User: How can an antibody grip a surface where exposed acidic loops sit beside a hydrophobic patch? My target is an acetyltransferase, and my binder is an Fv.

Target sequence: MATPPGSPDPHGPGGSSHRLRLEKVTPDNIDAAIALKVGPGQERFVSPVVKSLAEAYVHPATAWPRLVYDGDELVGFVMAFFDIRFNPDDPDDRPRSGLWRLNIGHGRQGRGYGRFAVDAVRAEIRRRGGSRVTVTWAEGEGGPEPFYLRLGFRRTGEISGDQVVGELDLAGA

Starting design: VH: QVQLQESGPGLVKPSQTLSLTCSFSGFPSFFFGYGLGWIRQPSGKGLEWLAYIASSDTKRYNPSLKSRLTISKDTSKNQVSLKITSVTAADTAVYFCARISLGLASYWGQGTLVTVSS VL: DIQMTQSTSSLSASVGDRVTITCRASQRIKRSLAWYQQKPGKAVKLLIYYTSKVQSGVPSRFSGSGSGTDYTLTISSLQQEDFATYFCQQAESGSLTFGQGTKLEIK

The predicted pose of the binder on its target:
Amino acid sequence: MATPPGSPDPHGPGGSSHRLRLEKVTPDNIDAAIALKVGPGQERFVSPVVKSLAEAYVHPATAWPRLVYDGDELVGFVMAFFDIRFNPDDPDDRPRSGLWRLNIGHGRQGRGYGRFAVDAVRAEIRRRGGSRVTVTWAEGEGGPEPFYLRLGFRRTGEISGDQVVGELDLAGA
Amino acid sequence: QVQLQESGPGLVKPSQTLSLTCSFSGFPSFFFGYGLGWIRQPSGKGLEWLAYIASSDTKRYNPSLKSRLTISKDTSKNQVSLKITSVTAADTAVYFCARISLGLASYWGQGTLVTVSS
Amino acid sequence: DIQMTQSTSSLSASVGDRVTITCRASQRIKRSLAWYQQKPGKAVKLLIYYTSKVQSGVPSRFSGSGSGTDYTLTISSLQQEDFATYFCQQAESGSLTFGQGTKLEIK
């Protein structure tokens, strides 16, 4: 039975919420946020949350850190960036917004948390008037490329530092 | 405005470590893939990329030379340094510093000649 | 790594000629192909990036084209100041890989 808009699902999470949401990092949740660990072998593809929060502190106009909750359970971390000129030597390179970090807790992959986080970043970029989402990722066995390709990102043929640049147009939605 | 100036020893003896410095200005703070690299050219030959370091401190090296190369930066001095260990006559070249954005060497210094000779 | 090959090491032409310099990649590249100009005693200059975009300050007689593995730099009407060596470069493999260079000599 489809749930009507704006009403709780009567067969939802039972004794706890299964609704996914983003939360800001606060004094009450920062210790849990910093303790979030990705799975073995994934640490080389994404910085730890504590580094991302330090980067957000020094880039407050461009960084957008958020925690991913499933009910009362902290399951992930996502950080977006907004309005970054990737190639300042190209006058035609429009500012880009997109995904900077995505950390899904160990043992919690494959449950839609990554897609939710990316969709939330897409929605925020659209709200700010953006028409595309940019992501960069490291190449390597076991890395995140298959995940981004499944979400519709395509390589642009650009390399940022040593990372592949991928892009998803919002207009096709 | 981007300005790049290489400095180096001019002459280095075989087996020693070659140290190069690039002084730069006009290099904006940028945390994605934007930085300085080193490219060399032996006399009468082509260009060979050696390394780069991003403003985020991400480092990358030419795989064929990686074991001999160290790149670093000192932001308080606006300098990037490259060290090449165990040099031989094959390391004799003009060494260029370049600004690299999205894998493109947008601005180049004038280069500094380093000769490896006994 | 993607290897870049410039099969012509030297090319002679006269002022006013249309000159084409070619570059072949060992694998398909999508768009991050660049061309550089090097004159004796001068800094190397970026001419063309993203296969066909002309860098600011580069004369309009320079153009780039290509796709897949085959790329060209074209000078539509050669000038005396175009005497130089030209290098192609790709940046899609995580390394910066240059072609061997093509020296353009003016007759």

Model: Carboxylates leaving water generally need hydrogen bonds or positive charges in return, while hydrophobic side chains need close packing. Here the target presents Asp89, Asp90, Asp92, Glu158 and Asp162 alongside Phe81, Ile84 and Phe86. All structures and binding outcomes here are computed predictions, not measurements.

Numbering is sequential along each chain. Binder residues carry VH or VL; unlabelled residues are the target's. Each variant is built from and compared with the reference, the best design so far.

User: Could VH R60V weaken the interaction?

Model: Unlikely; predicted binding stays similar. VH Arg60 rests against Asp162 without a salt bridge, and valine keeps that contact. Elsewhere, VL Ser56 meets Pro91, while VL Ser32 loses its hydrogen bond to the Gly157 backbone. The starting design remains the reference.

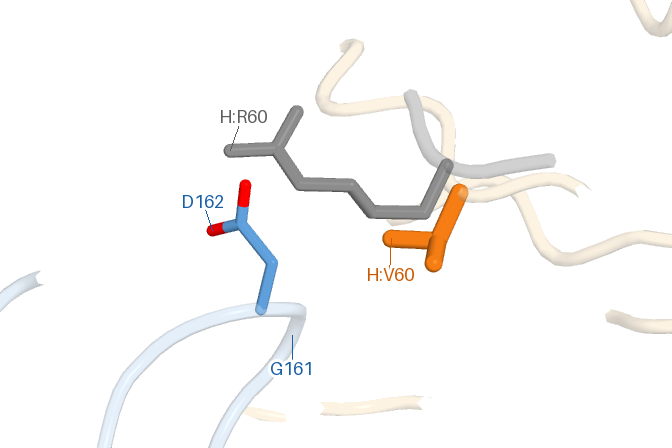
VH R60V beside Gly161 and Asp162, with the old side chain gray, the new one orange and target residues blue. Each close-up shows one of several predicted models, with close polar atoms joined by dashes; the text goes by what most predictions agree on, which may be fewer bonds.

User: What would you anticipate from VH S101N + VH Y107W?

Model: Essentially no change in predicted binding, so neither is kept. VH Asn101 trades serine's hydrogen bond to Asp89 for bonds to Asn87 and the Phe86 backbone. VH Trp107 loses tyrosine's packing against Asp89. Gains and losses may cancel.

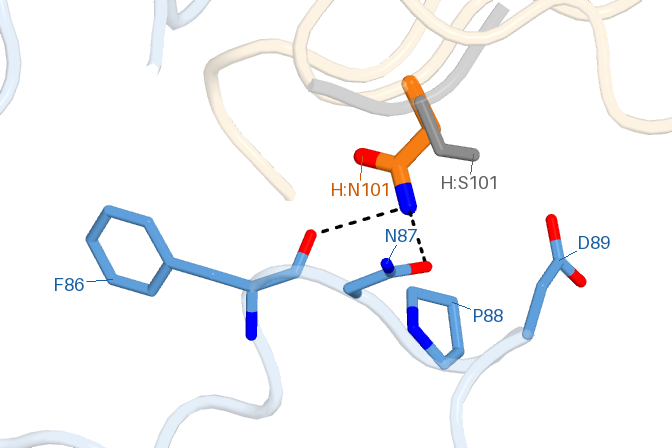
VH S101N with target Phe86, Asn87, Pro88 and Asp89.

User: Consider VH Y107L + VL Y50W. Does it raise, lower or preserve binding?

Model: It lowers predicted binding. VL Trp50 keeps tyrosine's hydrogen bond and packing with Glu158, but VH Leu107 only grazes Asp89. Despite new contacts elsewhere, VL Lys53 loses its salt bridges to Asp90 and Asp92, a plausible cost that cannot be assigned to either change alone.

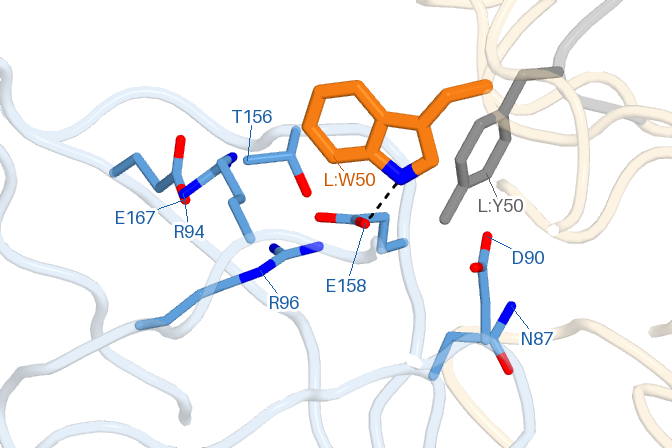
VL Y50W with target residues including Asn87, Asp90 and Glu158.

User: VL Y49K + VL E92H would impair recognition. True?

Model: True, and the predicted loss is large. In the reference, framework residue VL Tyr49 packs against and hydrogen-bonds to Asp90, while VL Glu92 touches Gly157. Lysine might seem a natural partner for aspartate, but the variant cannot be placed reliably on the target, leaving the cause unresolved.

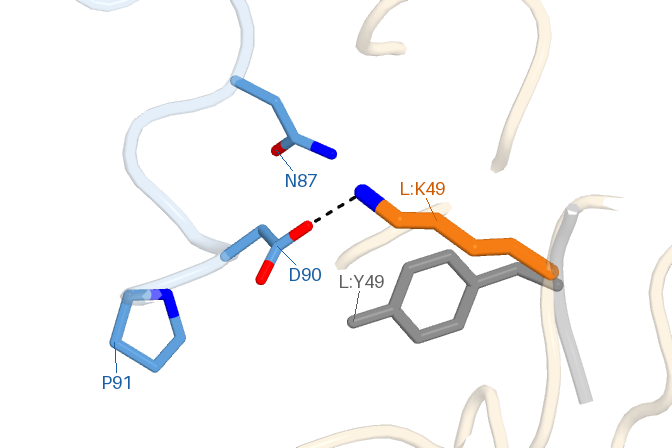
VL Y49K near target Asn87, Asp90 and Pro91.

User: True or false: VH Y34W + VL R31Y would boost affinity.

Model: False; predicted affinity falls. VH Trp34 loses tyrosine's contact with Pro88. VL Tyr31 lies against Thr156 but cannot replace arginine's salt bridge to Glu158, and VL Lys53 also lets go of Asp92. Lost charge pairing may contribute.

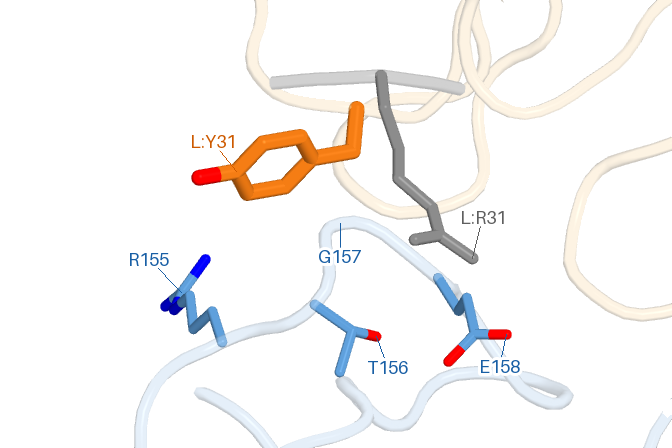
VL R31Y along target Arg155 through Glu158.

User: Does VH G33N + VH R99F disrupt association?

Model: Yes, association is predicted to weaken. VH Gly33 shares a backbone hydrogen bond with Gly161, and VH Arg99 forms a salt bridge with Asp89. The variant's arrangement is uncertain, but phenylalanine cannot supply that charge, and asparagine may constrain the loop.

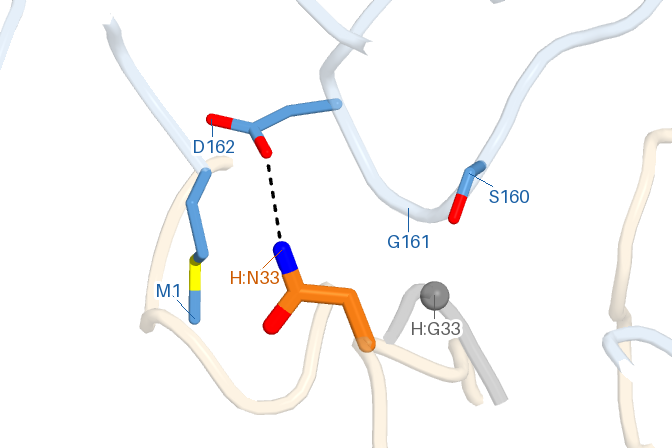
VH G33N near target Ser160, Gly161 and Asp162.

User: Could VH R99G + VL Y50D weaken the interaction?

Model: Yes, the predicted weakening is severe, and no dependable binding geometry emerges. Glycine removes the side chain paired with Asp89, while aspartate replaces a hydrogen-bond partner of Glu158 with a like charge. Lost attraction and added repulsion could both matter.

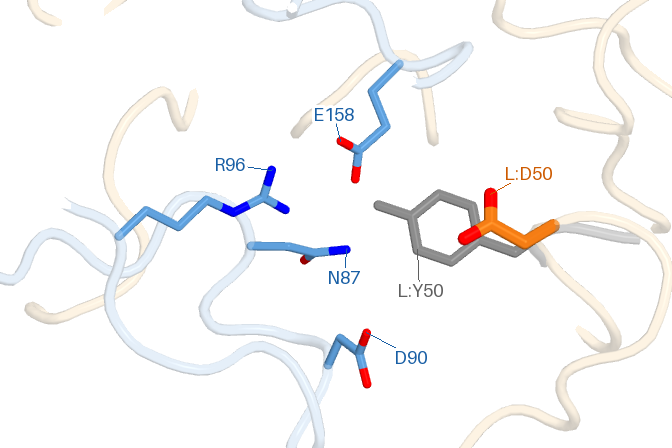
VL Y50D, overlaid on the reference pose, with target Asn87, Asp90, Arg96 and Glu158.

User: If you tried VH L104I + VL T51A, what would you expect?

Model: A predicted improvement, making this the new reference. VH Leu104 only brushes Asn87; its replacement has no consistent target contact, nor does either residue at VL position 51. VL Tyr50 gains a hydrogen bond to Asn87 and loses packing against Glu158, which VL Arg31 picks up. The benefit may come indirectly through loop shape, with neither change separately credited.

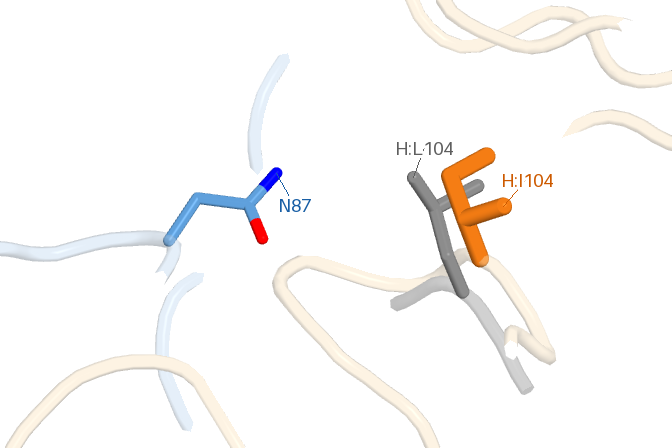
VH L104I beside target Asn87.

User: Consider VH F32L + VH S101T. Does binding rise, fall or hold?

Model: It is predicted to hold, so the reference stays. VH Leu32 retains Ile84 and Phe86 but loses phenylalanine's reach to Phe81 and Trp100. VH Thr101 keeps the hydrogen bond to Asp89 and shifts its packing from that residue to Asn87. A smaller hydrophobe seems tolerable, at least in this pairing.

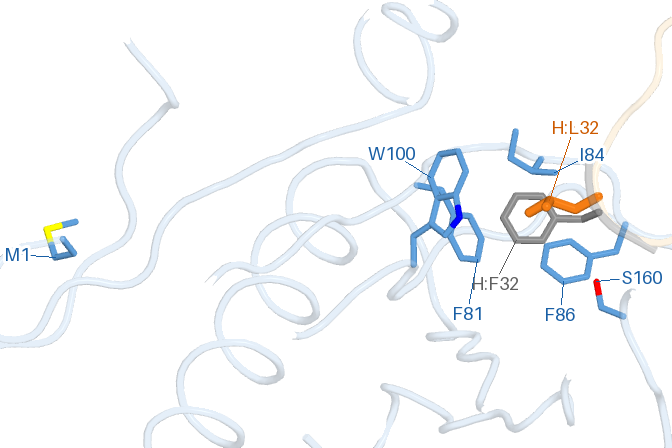
VH F32L with target Phe81, Ile84, Phe86 and Trp100.

User: VL A91M would impair recognition. Is that true?

Model: True, modelled recognition suffers greatly. Like alanine, methionine hardly reaches Ile159. Meanwhile VL Arg31 loses packing against Thr156 and Glu158, and VL Ser32 loses its bond to the Gly157 backbone. The extra bulk may displace the neighbouring CDR-L1 loop.

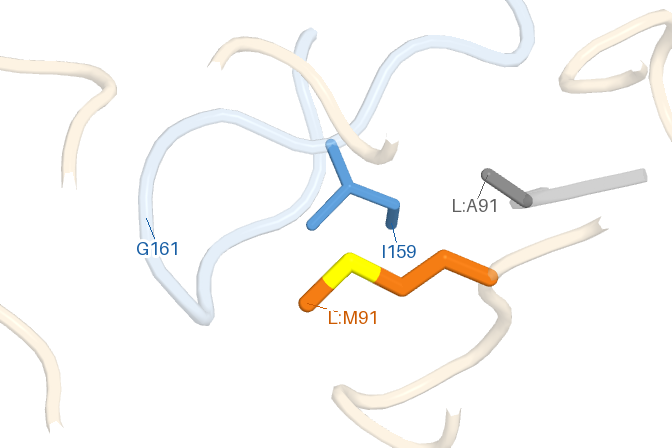
VL A91M near target Ile159 and Gly161.

User: True or false: VL G94A would boost affinity.

Model: True, predicted affinity rises, and the change joins the reference. Glycine only skims Ile159, whereas alanine packs against Ile159 and Asp162, although VL Arg31 loses contact with Thr156. The methyl group may fill a small gap or steady the loop.

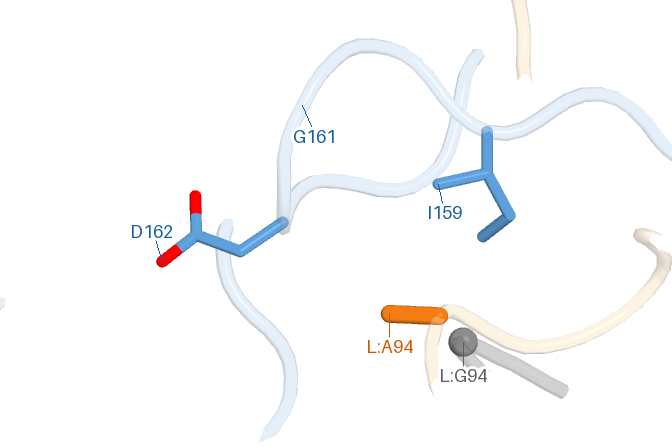
VL G94A with target Ile159, Gly161 and Asp162.

User: Does VH G33Y disrupt association?

Model: Yes, predicted association drops sharply. In the current reference, the VH Gly33 backbone hydrogen-bonds to Ser160; with tyrosine, no trustworthy placement emerges. Together with the earlier asparagine variant, this suggests a need for glycine's small size or backbone freedom.

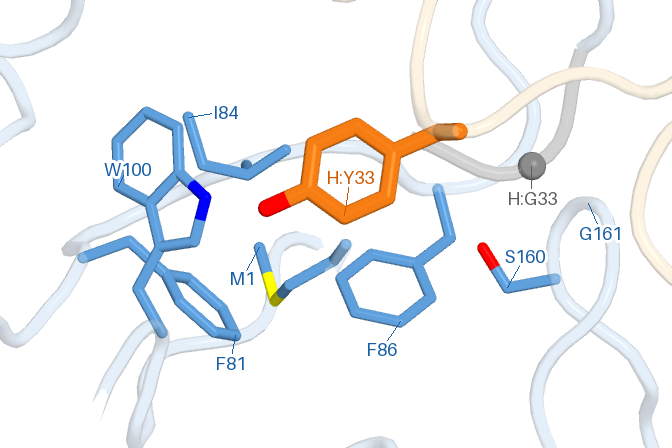
VH G33Y with target residues including Phe86, Trp100, Ser160 and Gly161.

User: Could VH Y52S + VL A94H weaken the interaction?

Model: Yes, a large loss is predicted. In the reference, VH Tyr52 lies against Gly161, and VL Ala94 against Ile159 and Asp162. The new contacts are too uncertain to read. Serine may leave a gap and histidine may crowd its site, but their effects cannot be separated.

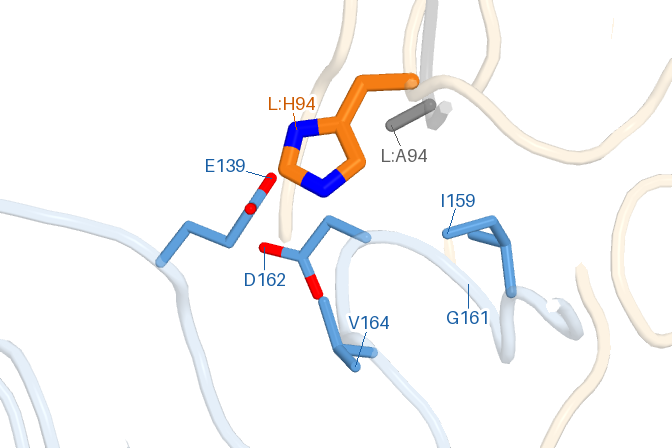
VL A94H with target residues including Ile159, Asp162 and Val164.

User: What would you anticipate from VH R60V on the current reference?

Model: An improvement in predicted binding, so it is carried forward. Valine again preserves arginine's packing against Asp162, while VL Glu92 loses contact with Gly157. These contacts do not explain the gain. The same change is neutral in the starting design, so its value appears to depend on the surrounding sequence.

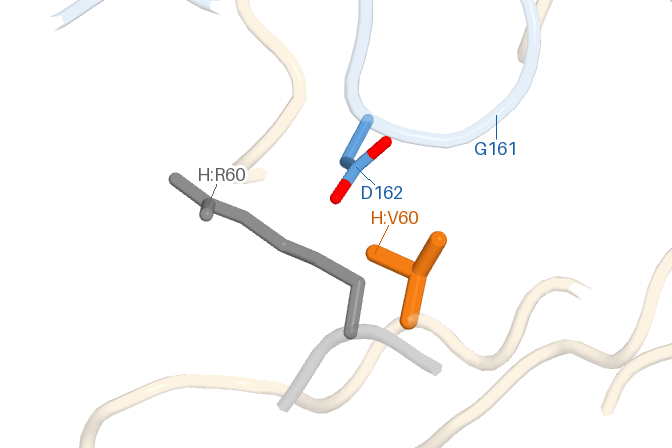
VH R60V beside target Gly161 and Asp162.

User: Which design is best overall?

Model: The one carrying VH R60V + VH L104I + VL T51A + VL G94A. It is predicted to bind far better than the start, with moderate confidence in the modelled interface.

Final design: VH: QVQLQESGPGLVKPSQTLSLTCSFSGFPSFFFGYGLGWIRQPSGKGLEWLAYIASSDTKVYNPSLKSRLTISKDTSKNQVSLKITSVTAADTAVYFCARISLGIASYWGQGTLVTVSS VL: DIQMTQSTSSLSASVGDRVTITCRASQRIKRSLAWYQQKPGKAVKLLIYYASKVQSGVPSRFSGSGSGTDYTLTISSLQQEDFATYFCQQAESASLTFGQGTKLEIK

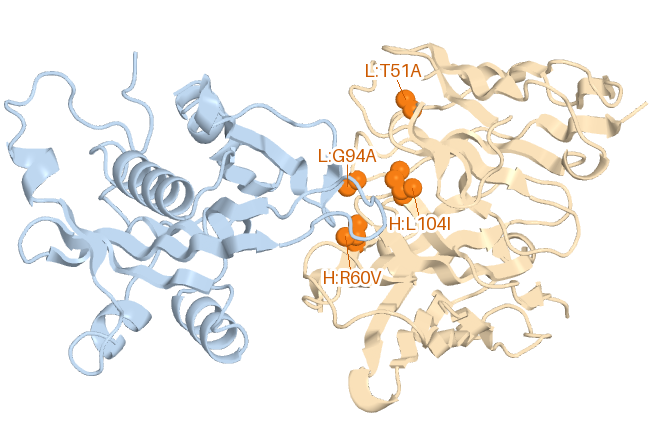
The final complex, with the target pale blue, the binder pale orange and side chains differing from the start as orange spheres.

User: What does this target want from a binder?

Model: The predictions favor positive charges at specific acidic sites: VH Arg99 at Asp89, VL Lys53 at Asp90 and Asp92, and VL Arg31 at Glu158. Hydroxyl groups support them, with VH Ser101 and VH Ser106 bonding to Asp89, VL Tyr49 to Asp90, VL Tyr50 to Asn87 and Glu158, and VL Ser32 to the Gly157 backbone.

For packing, they favor a hydrophobe such as VH Phe32 against Ile84 and Phe86, VH Leu102 between Phe86 and Ser160, and the VH Tyr52 ring against Gly161. Compact VH Val60 and VL Ala94 suit Asp162, so not every acid needs a countercharge.

They argue against bulk at VH Gly33 or VL Ala91. Less directly, because the evidence comes from paired changes, they discourage removing the salt-bridging arginines or replacing VL Tyr49 or VL Tyr50 with charged residues. Overall, they favor modest changes around an intact polar network.